A binder for this site on a DNA starvation/stationary phase protection protein from Bacteroidota faces a mixed surface. Nonpolar side chains lie among polar and charged ones on helices and adjoining loops, and the problem is to cover the former without leaving the latter short of hydrogen-bond partners. All structures and binding effects described here are computational predictions, not measurements.

Target sequence: MKTTTGIPVHNLENVATLLNVLLADEYVLYTKTKNAHWNVKGSNFYELHIFFKNQYEALDIMVDDIAERIRSIGHFALGSLKNFISVTHMGEENHDFDKSKQIIQTLANDHETIIRIIRNDIIPISEKYKDLGTAGFVNCLLEKHEKMAWMLRAYLS

Starting binder, the first parent sequence: MEEFDEDSEEYQAIKTIFLYGVIMFPPPNIDSDASFDEIMGDEKISEESLLDFVDEIFEKRKVKIDKELFKRVIRYAIRKNREQ

The starting binder laid its first helix across target Thr17, Leu18, Val21 and Val87. One binder loop met target His10 and Asn14, and another followed target Ile85 to Thr88.

## Round 1

Histidine in place of Tyr20, alanine in place of Asp33, threonine in place of Phe36 and lysine in place of Arg61 together ranked worse, and the parent sequence stayed. Binder Tyr20 had covered target Thr17, Leu18, Val21 and His89, hydrogen-bonding to the last, whereas the smaller histidine reached only Val21. Binder Ala33 lost the backbone hydrogen bond to target His10, and Lys61 lost those to the backbone of target Val87 and Thr88. Any of these losses could have mattered.

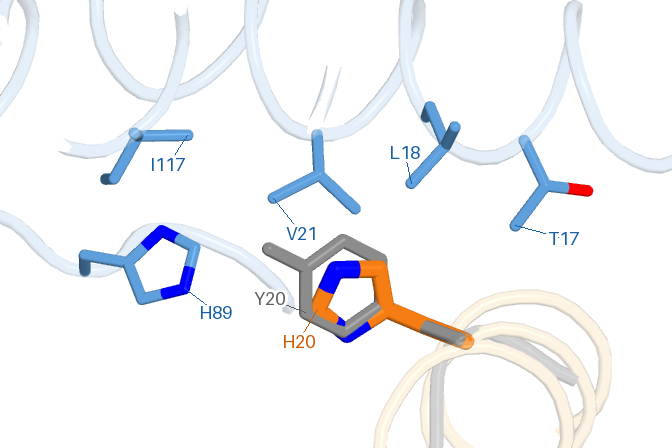
Histidine in place of binder Tyr20 near target Thr17, Leu18, Val21 and His89, with the old side chain gray, the new one orange and target residues blue. The close-ups each come from a single predicted structure, whose polar contacts are dashed; the description keeps to bonds found in a majority of the models.

## Round 2

Serine in place of Glu9 with arginine in place of Ile17 was predicted to be neutral and was not kept. Binder position 9 traded a hydrogen bond to target Ser80 for a backbone one to Asn83. Binder Arg17 still lay against target Val87, presumably using its nonpolar stem much as isoleucine had.

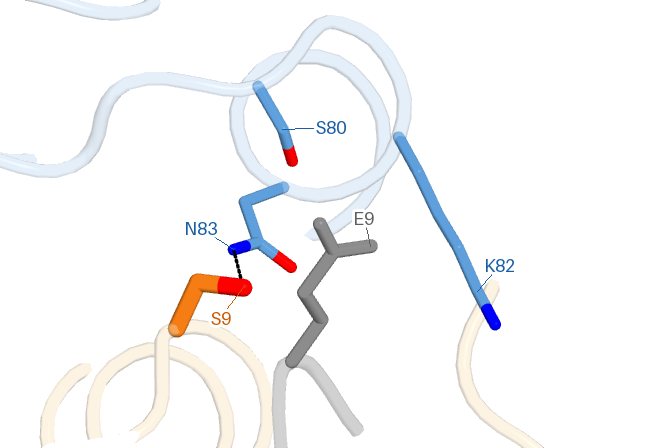
Serine in place of binder Glu9, with target Ser80, Lys82 and Asn83.

## Round 3

Glutamate in place of Ala13 and leucine in place of Phe36 left the ranking about level, so the parent sequence stood. Binder Glu13 reached much farther than alanine, forming a salt bridge with target Lys82 and hydrogen bonds with Asn83 and Ser86. Position 36 remained marginal. The lost salt bridge from binder Lys15 to target Glu13, or the cost of stripping water from a carboxylate, may have offset the new bonds.

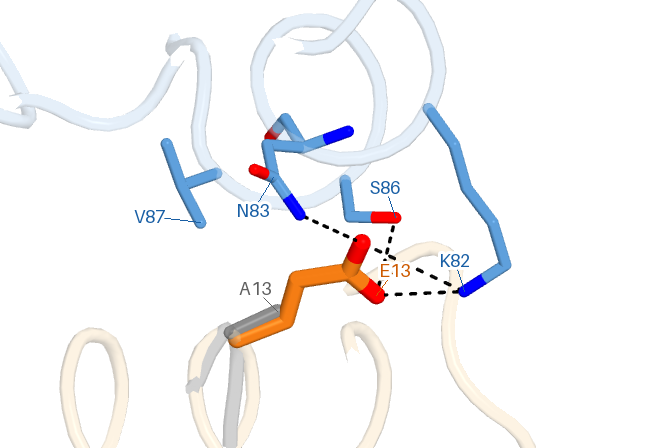
Glutamate in place of binder Ala13, with target Lys82, Asn83, Ser86 and Val87.

## Round 4

Arginine in place of Glu10 and proline in place of Thr16 brought a large predicted loss and were dropped. Binder Arg10 put a positive charge close to target Lys82. Proline, which lacks the amide hydrogen a helix needs, entered the first helix and gave up most of threonine's contact with target Val87. Repulsion and helix strain were both plausible causes.

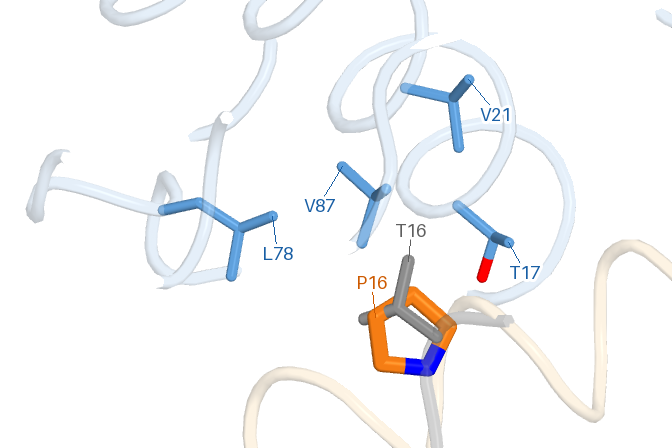
Proline in place of binder Thr16, with target Thr17, Val21, Leu78 and Val87.

## Round 5

Tyrosine in place of Lys64 was predicted to be beneficial and entered the parent sequence. In this binder loop, lysine had rested only on target Ile85. Tyrosine covered both Ile85 and Lys82 and added a backbone hydrogen bond to target Ser86. Since this was the sole edit, the gain belonged to it, probably because a broad ring suited those side chains and removed a positive charge near Lys82.

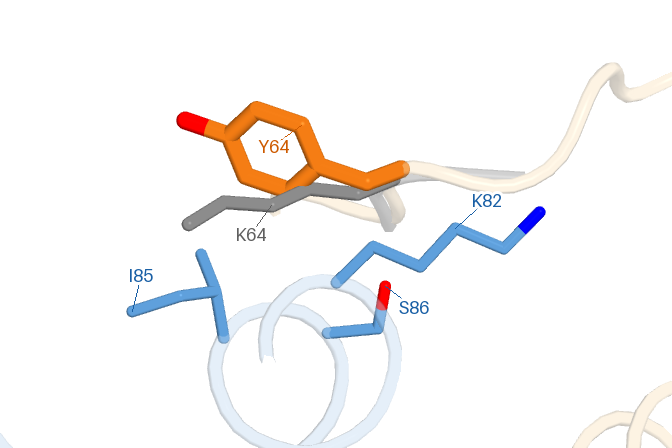
Tyrosine in place of binder Lys64 near target Lys82, Ile85 and Ser86, with the old binder laid onto the new pose.

## Round 6

Isoleucine in place of Lys15 with arginine in place of Tyr64 was inferior by the score and was set aside. Binder Ile15 could not replace lysine's salt bridge to target Glu13. Binder Arg64 kept target Ile85 and hydrogen-bonded to the backbone of Ile85 and Met90, but let go of Lys82 and Ser86. The new bonds apparently fell short of repaying the combined losses.

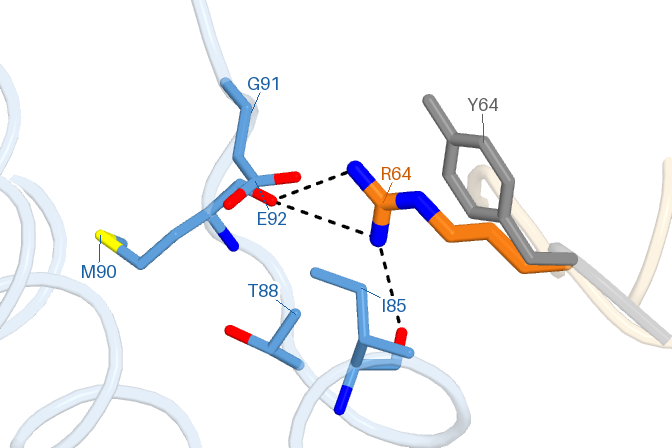
Arginine in place of binder Tyr64 near target Ile85 and Met90, with the old binder laid onto the new pose.

## Round 7

Tryptophan in place of Tyr20 and valine in place of Ile65 ranked far worse, leaving the parent sequence unchanged. Binder Trp20 touched target Val21 and His89 but lost Thr17, Leu18 and the hydrogen bond to His89. Binder Val65 settled against target Ser86, which made the bulkier ring the likelier culprit.

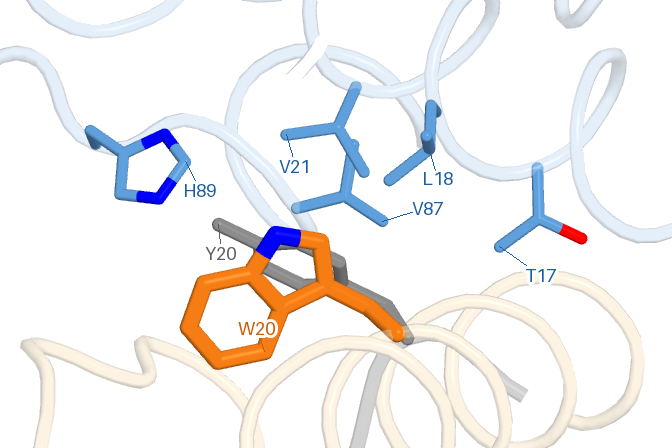
Tryptophan in place of binder Tyr20, with target Thr17, Leu18, Val21 and His89.

## Round 8

Leucine in place of Ala13 with tryptophan in place of Tyr20 was computed to be strongly unfavorable and was discarded. Binder Leu13 kept target Asn83 and added Ser86, while Trp20 retained only target Val21. Tryptophan had now accompanied large losses alongside different edits, suggesting that its shape fitted this patch poorly, although it was never tested alone.

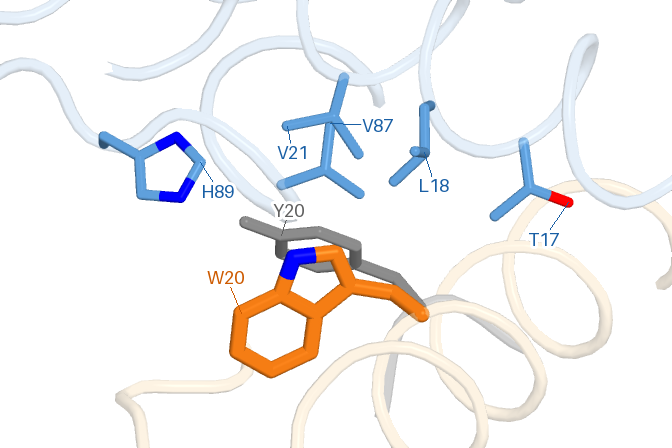
Tryptophan in place of binder Tyr20, with target Thr17, Leu18, Val21, Val87 and His89.

## Round 9

Tryptophan in place of Asp33 and lysine in place of Ser35 were predicted to be deleterious and went no further. In the parent model, binder Asp33 had made a salt bridge with target Lys128 and a hydrogen bond with Tyr129. Tryptophan exchanged these for packing against target His10, Asn11 and Tyr129, and binder Lys35 gave up serine's contact with His10. The pose also shifted, so the cause may not have been local.

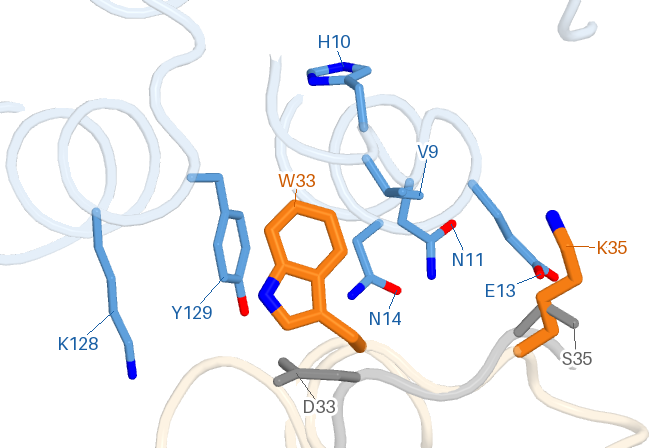
Tryptophan in place of binder Asp33 and lysine in place of Ser35, with target His10, Asn11, Lys128 and Tyr129.

## Round 10

Glutamine in place of Thr16 and tyrosine in place of Arg61 were far inferior by the score, and neither was retained. Binder Gln16 left target Leu78 and found hydrogen bonds to Thr17 and Asn20. Binder Tyr61 only grazed target Ser86, abandoning arginine's bonds to the backbone of Val87 and Thr88. A guanidinium group can donate to neighboring carbonyls at once, which tyrosine probably could not imitate.

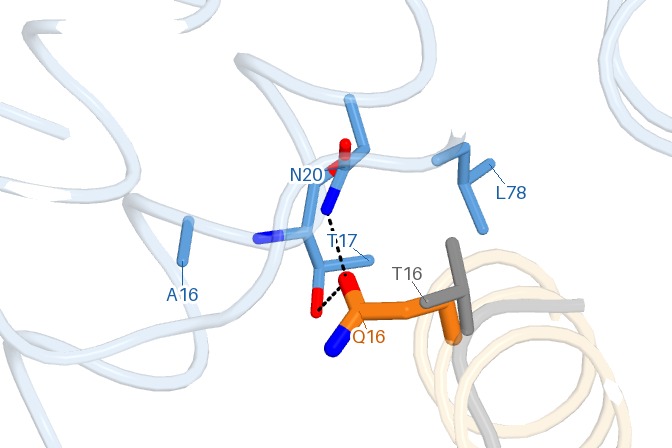
Glutamine in place of binder Thr16, with target Thr17, Asn20 and Leu78.

## Round 11

With valine in place of Gln12 and lysine in place of Ile17, the predicted loss was large, and the parent sequence held. Binder Val12 lost contact with target Phe76. Binder Lys17 stopped packing against target Ser86 and Val87 and bonded to the Val87 backbone, while binder Arg61 lost its own bond there. The two may have competed. Charge alone seemed an insufficient explanation, since arginine at 17 had been tolerated in round 2.

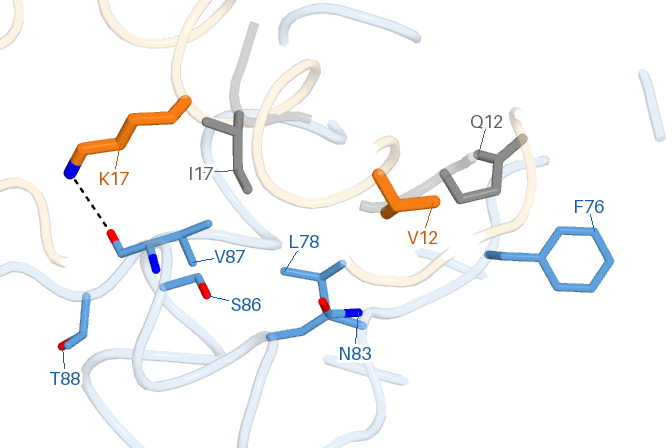
Lysine in place of binder Ile17 and valine in place of Gln12, with target Phe76, Leu78, Ser86 and Val87.

## Round 12

Alanine in place of Glu9, leucine in place of Phe36, methionine in place of Lys62 and alanine in place of Val63 ranked worse and were not adopted. Binder position 36 lost a backbone hydrogen bond to target Glu13, and binder Lys15 and Leu19 stopped packing against that residue. The other edited positions were peripheral before and after, so the contacts explained this result only weakly.

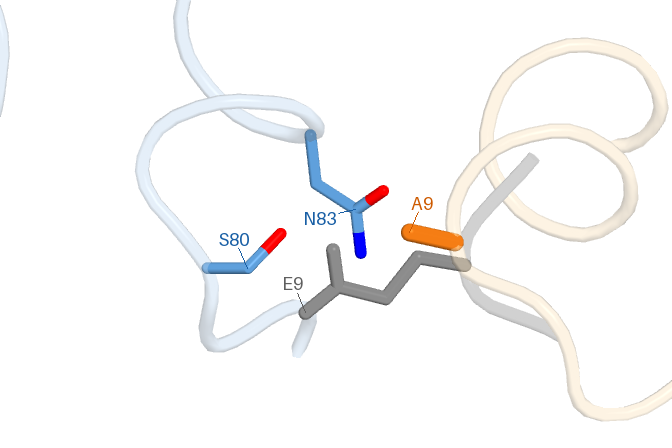
Alanine in place of binder Glu9 near target Ser80 and Asn83, with the old binder laid onto the new pose.

## Round 13

Tryptophan in place of both Asp7 and Phe36, with arginine in place of both Ile17 and Tyr64, was computed to be unfavorable and was rejected. Neither tryptophan added contact. Binder Arg17 kept only target Val87, and Arg64 only target Ile85. Binder Arg61 also lost its bonds to the target backbone, so a looser hold on this stretch was a plausible cause.

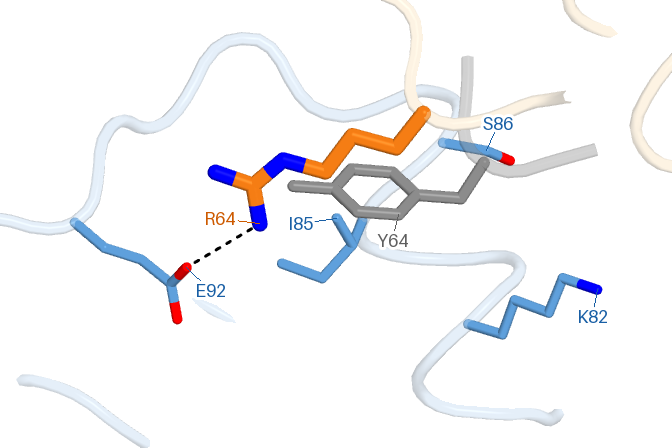
Arginine in place of binder Tyr64, with target Lys82, Ile85, Ser86 and Glu92.

## Round 14

Aspartate in place of Met1, isoleucine in place of Met24, glycine in place of Ala34 and lysine in place of Glu48 gave a predicted gain and became the parent sequence. Binder Met24 had no consistent contact in the previous parent, whereas Ile24 sat against target Leu18 and Asp121, and neighboring binder Ile23 gained target Ile125. Binder positions 1 and 48 stayed clear of the target, and Gly34 merely brushed target His10. Better nonpolar packing was a reasonable inference, but the edits came together and the pose shifted. Binder Lys15 lost its salt bridge to target Glu13, which was thus apparently dispensable.

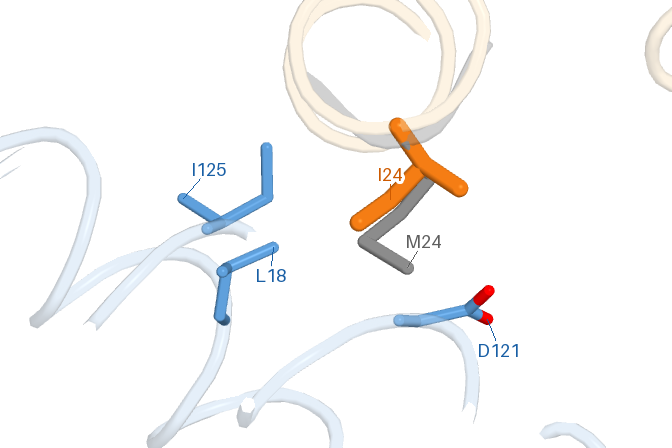
Isoleucine in place of binder Met24 near target Leu18, Asp121 and Ile125, with the old binder laid onto the new pose.

## Round 15

Lysine in place of Glu9, aspartate in place of Tyr20, glutamate in place of Asp33 and arginine in place of Lys62 were predicted to be neutral overall and were not carried forward. Binder Asp20 kept only target Val21, and Lys9 lost the hydrogen bond to target Ser80. Binder Glu33 preserved the backbone bond to target His10, while Arg62 added packing and a hydrogen bond to the backbone of target His89. Either gains masked losses, or Tyr20 mattered less in this pose.

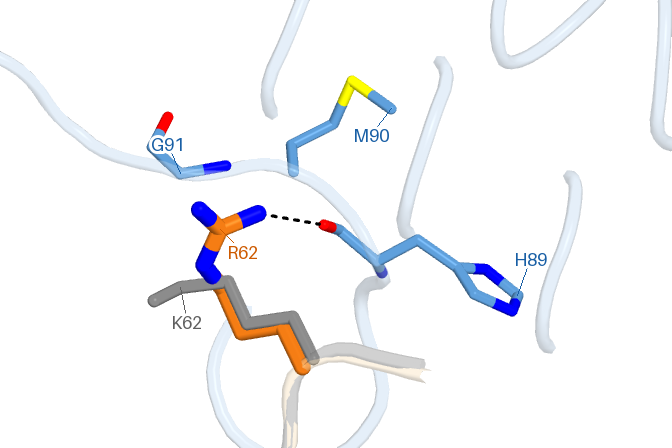
Arginine in place of binder Lys62, with target His89, Met90 and Gly91.

## Round 16

Lysine in place of Arg61, on its own, ranked far worse, so arginine stayed. Lysine still bonded to the backbone of target Val87 and Thr88 and lay against His89, and the contacts did little to explain so large a drop. Arginine's flat guanidinium group may have offered better bonding geometry than lysine's single amino group.

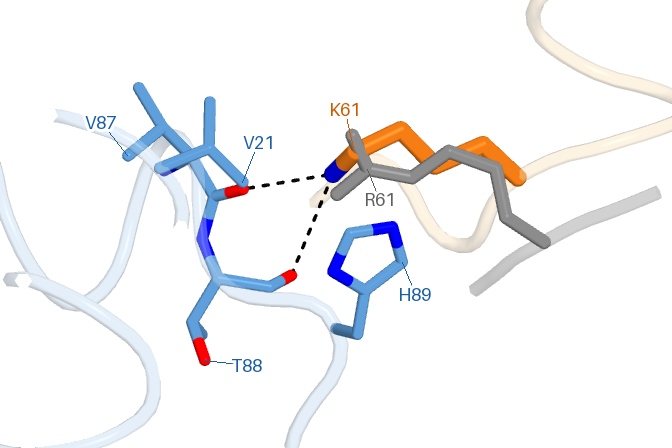
Lysine in place of binder Arg61, with target Val87, Thr88 and His89.

## Round 17

Proline in place of Lys62 with histidine in place of Tyr64 was superior by the score and became the parent sequence. Binder Pro62 rested on target His89, whereas lysine had touched Met90 and Gly91. In the shifted pose, binder Tyr64 had packed against target Ile85 and Thr88 and bonded to the backbone of Met90 and Glu92. Histidine kept the Thr88 packing and bonded to the backbone of Thr88 and Met90. Proline may have stiffened the loop while the smaller ring fitted closer, though their effects were not separated.

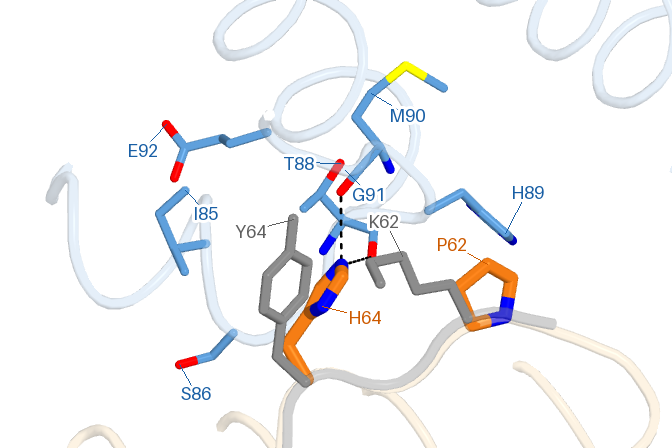
Histidine in place of binder Tyr64 and proline in place of Lys62, with target Thr88, His89, Met90 and Gly91.

## Round 18

Aspartate in place of Glu9 and lysine in place of Arg61 were predicted to be deleterious, and the parent sequence remained. The shorter binder Asp9 kept its hydrogen bond to target Ser80 but no longer reached Lys82. Binder Lys61 bonded to the backbone of target Val87 but lost Thr88. Given round 16, lysine was the likelier cause.

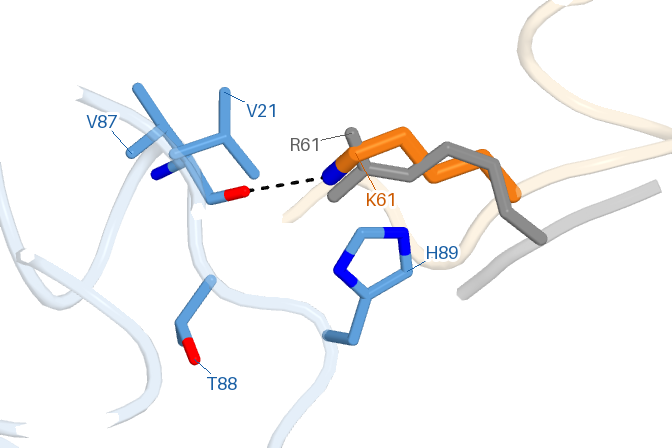
Lysine in place of binder Arg61, with target Val21, Val87, Thr88 and His89.

## The final design

The best design came from round 17 and carried the edits of rounds 5 and 14, except that histidine had superseded tyrosine at 64. It ranked far better than the start, and its interface was predicted with confidence.

Final binder: DEEFDEDSEEYQAIKTIFLYGVIIFPPPNIDSDGSFDEIMGDEKISEKSLLDFVDEIFEKRPVHIDKELFKRVIRYAIRKNREQ

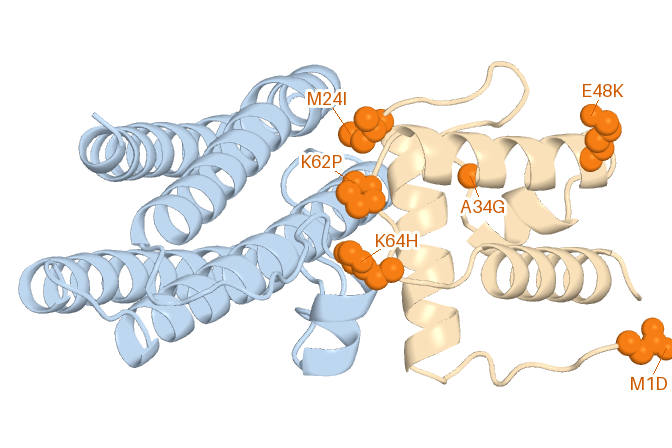
The whole final complex, with the target pale blue, the binder pale orange and side chains that differ from the start as orange spheres.

The predictions favored a binder that paired hydrogen-bond donors with the backbone of the target loop from Val87 to Met90. Arginine at binder position 61 was the clearest requirement, since even lysine was costly. Position 64 did best with a polar ring, tyrosine or histidine, the latter paired with proline at 62.

Along the first helix, the favored design had Thr16 and Ile17 on target Val87, Tyr20 across target Leu18, Val21 and His89, and isoleucines at 23 and 24 meeting target Leu18, Asp121 and Ile125. At the edges, binder Ser32 and Asp33 made backbone hydrogen bonds in the region of target His10 and Asn14, and binder position 9 tolerated several polar side chains.

The predictions argued against replacing binder Arg61 and, less certainly because other edits came with them, against tryptophan at 20 or 33, arginine at 64, lysine at 17, proline at 16 and a positive charge at 10 beside target Lys82. Extra polar contacts did not by themselves ensure a predicted gain.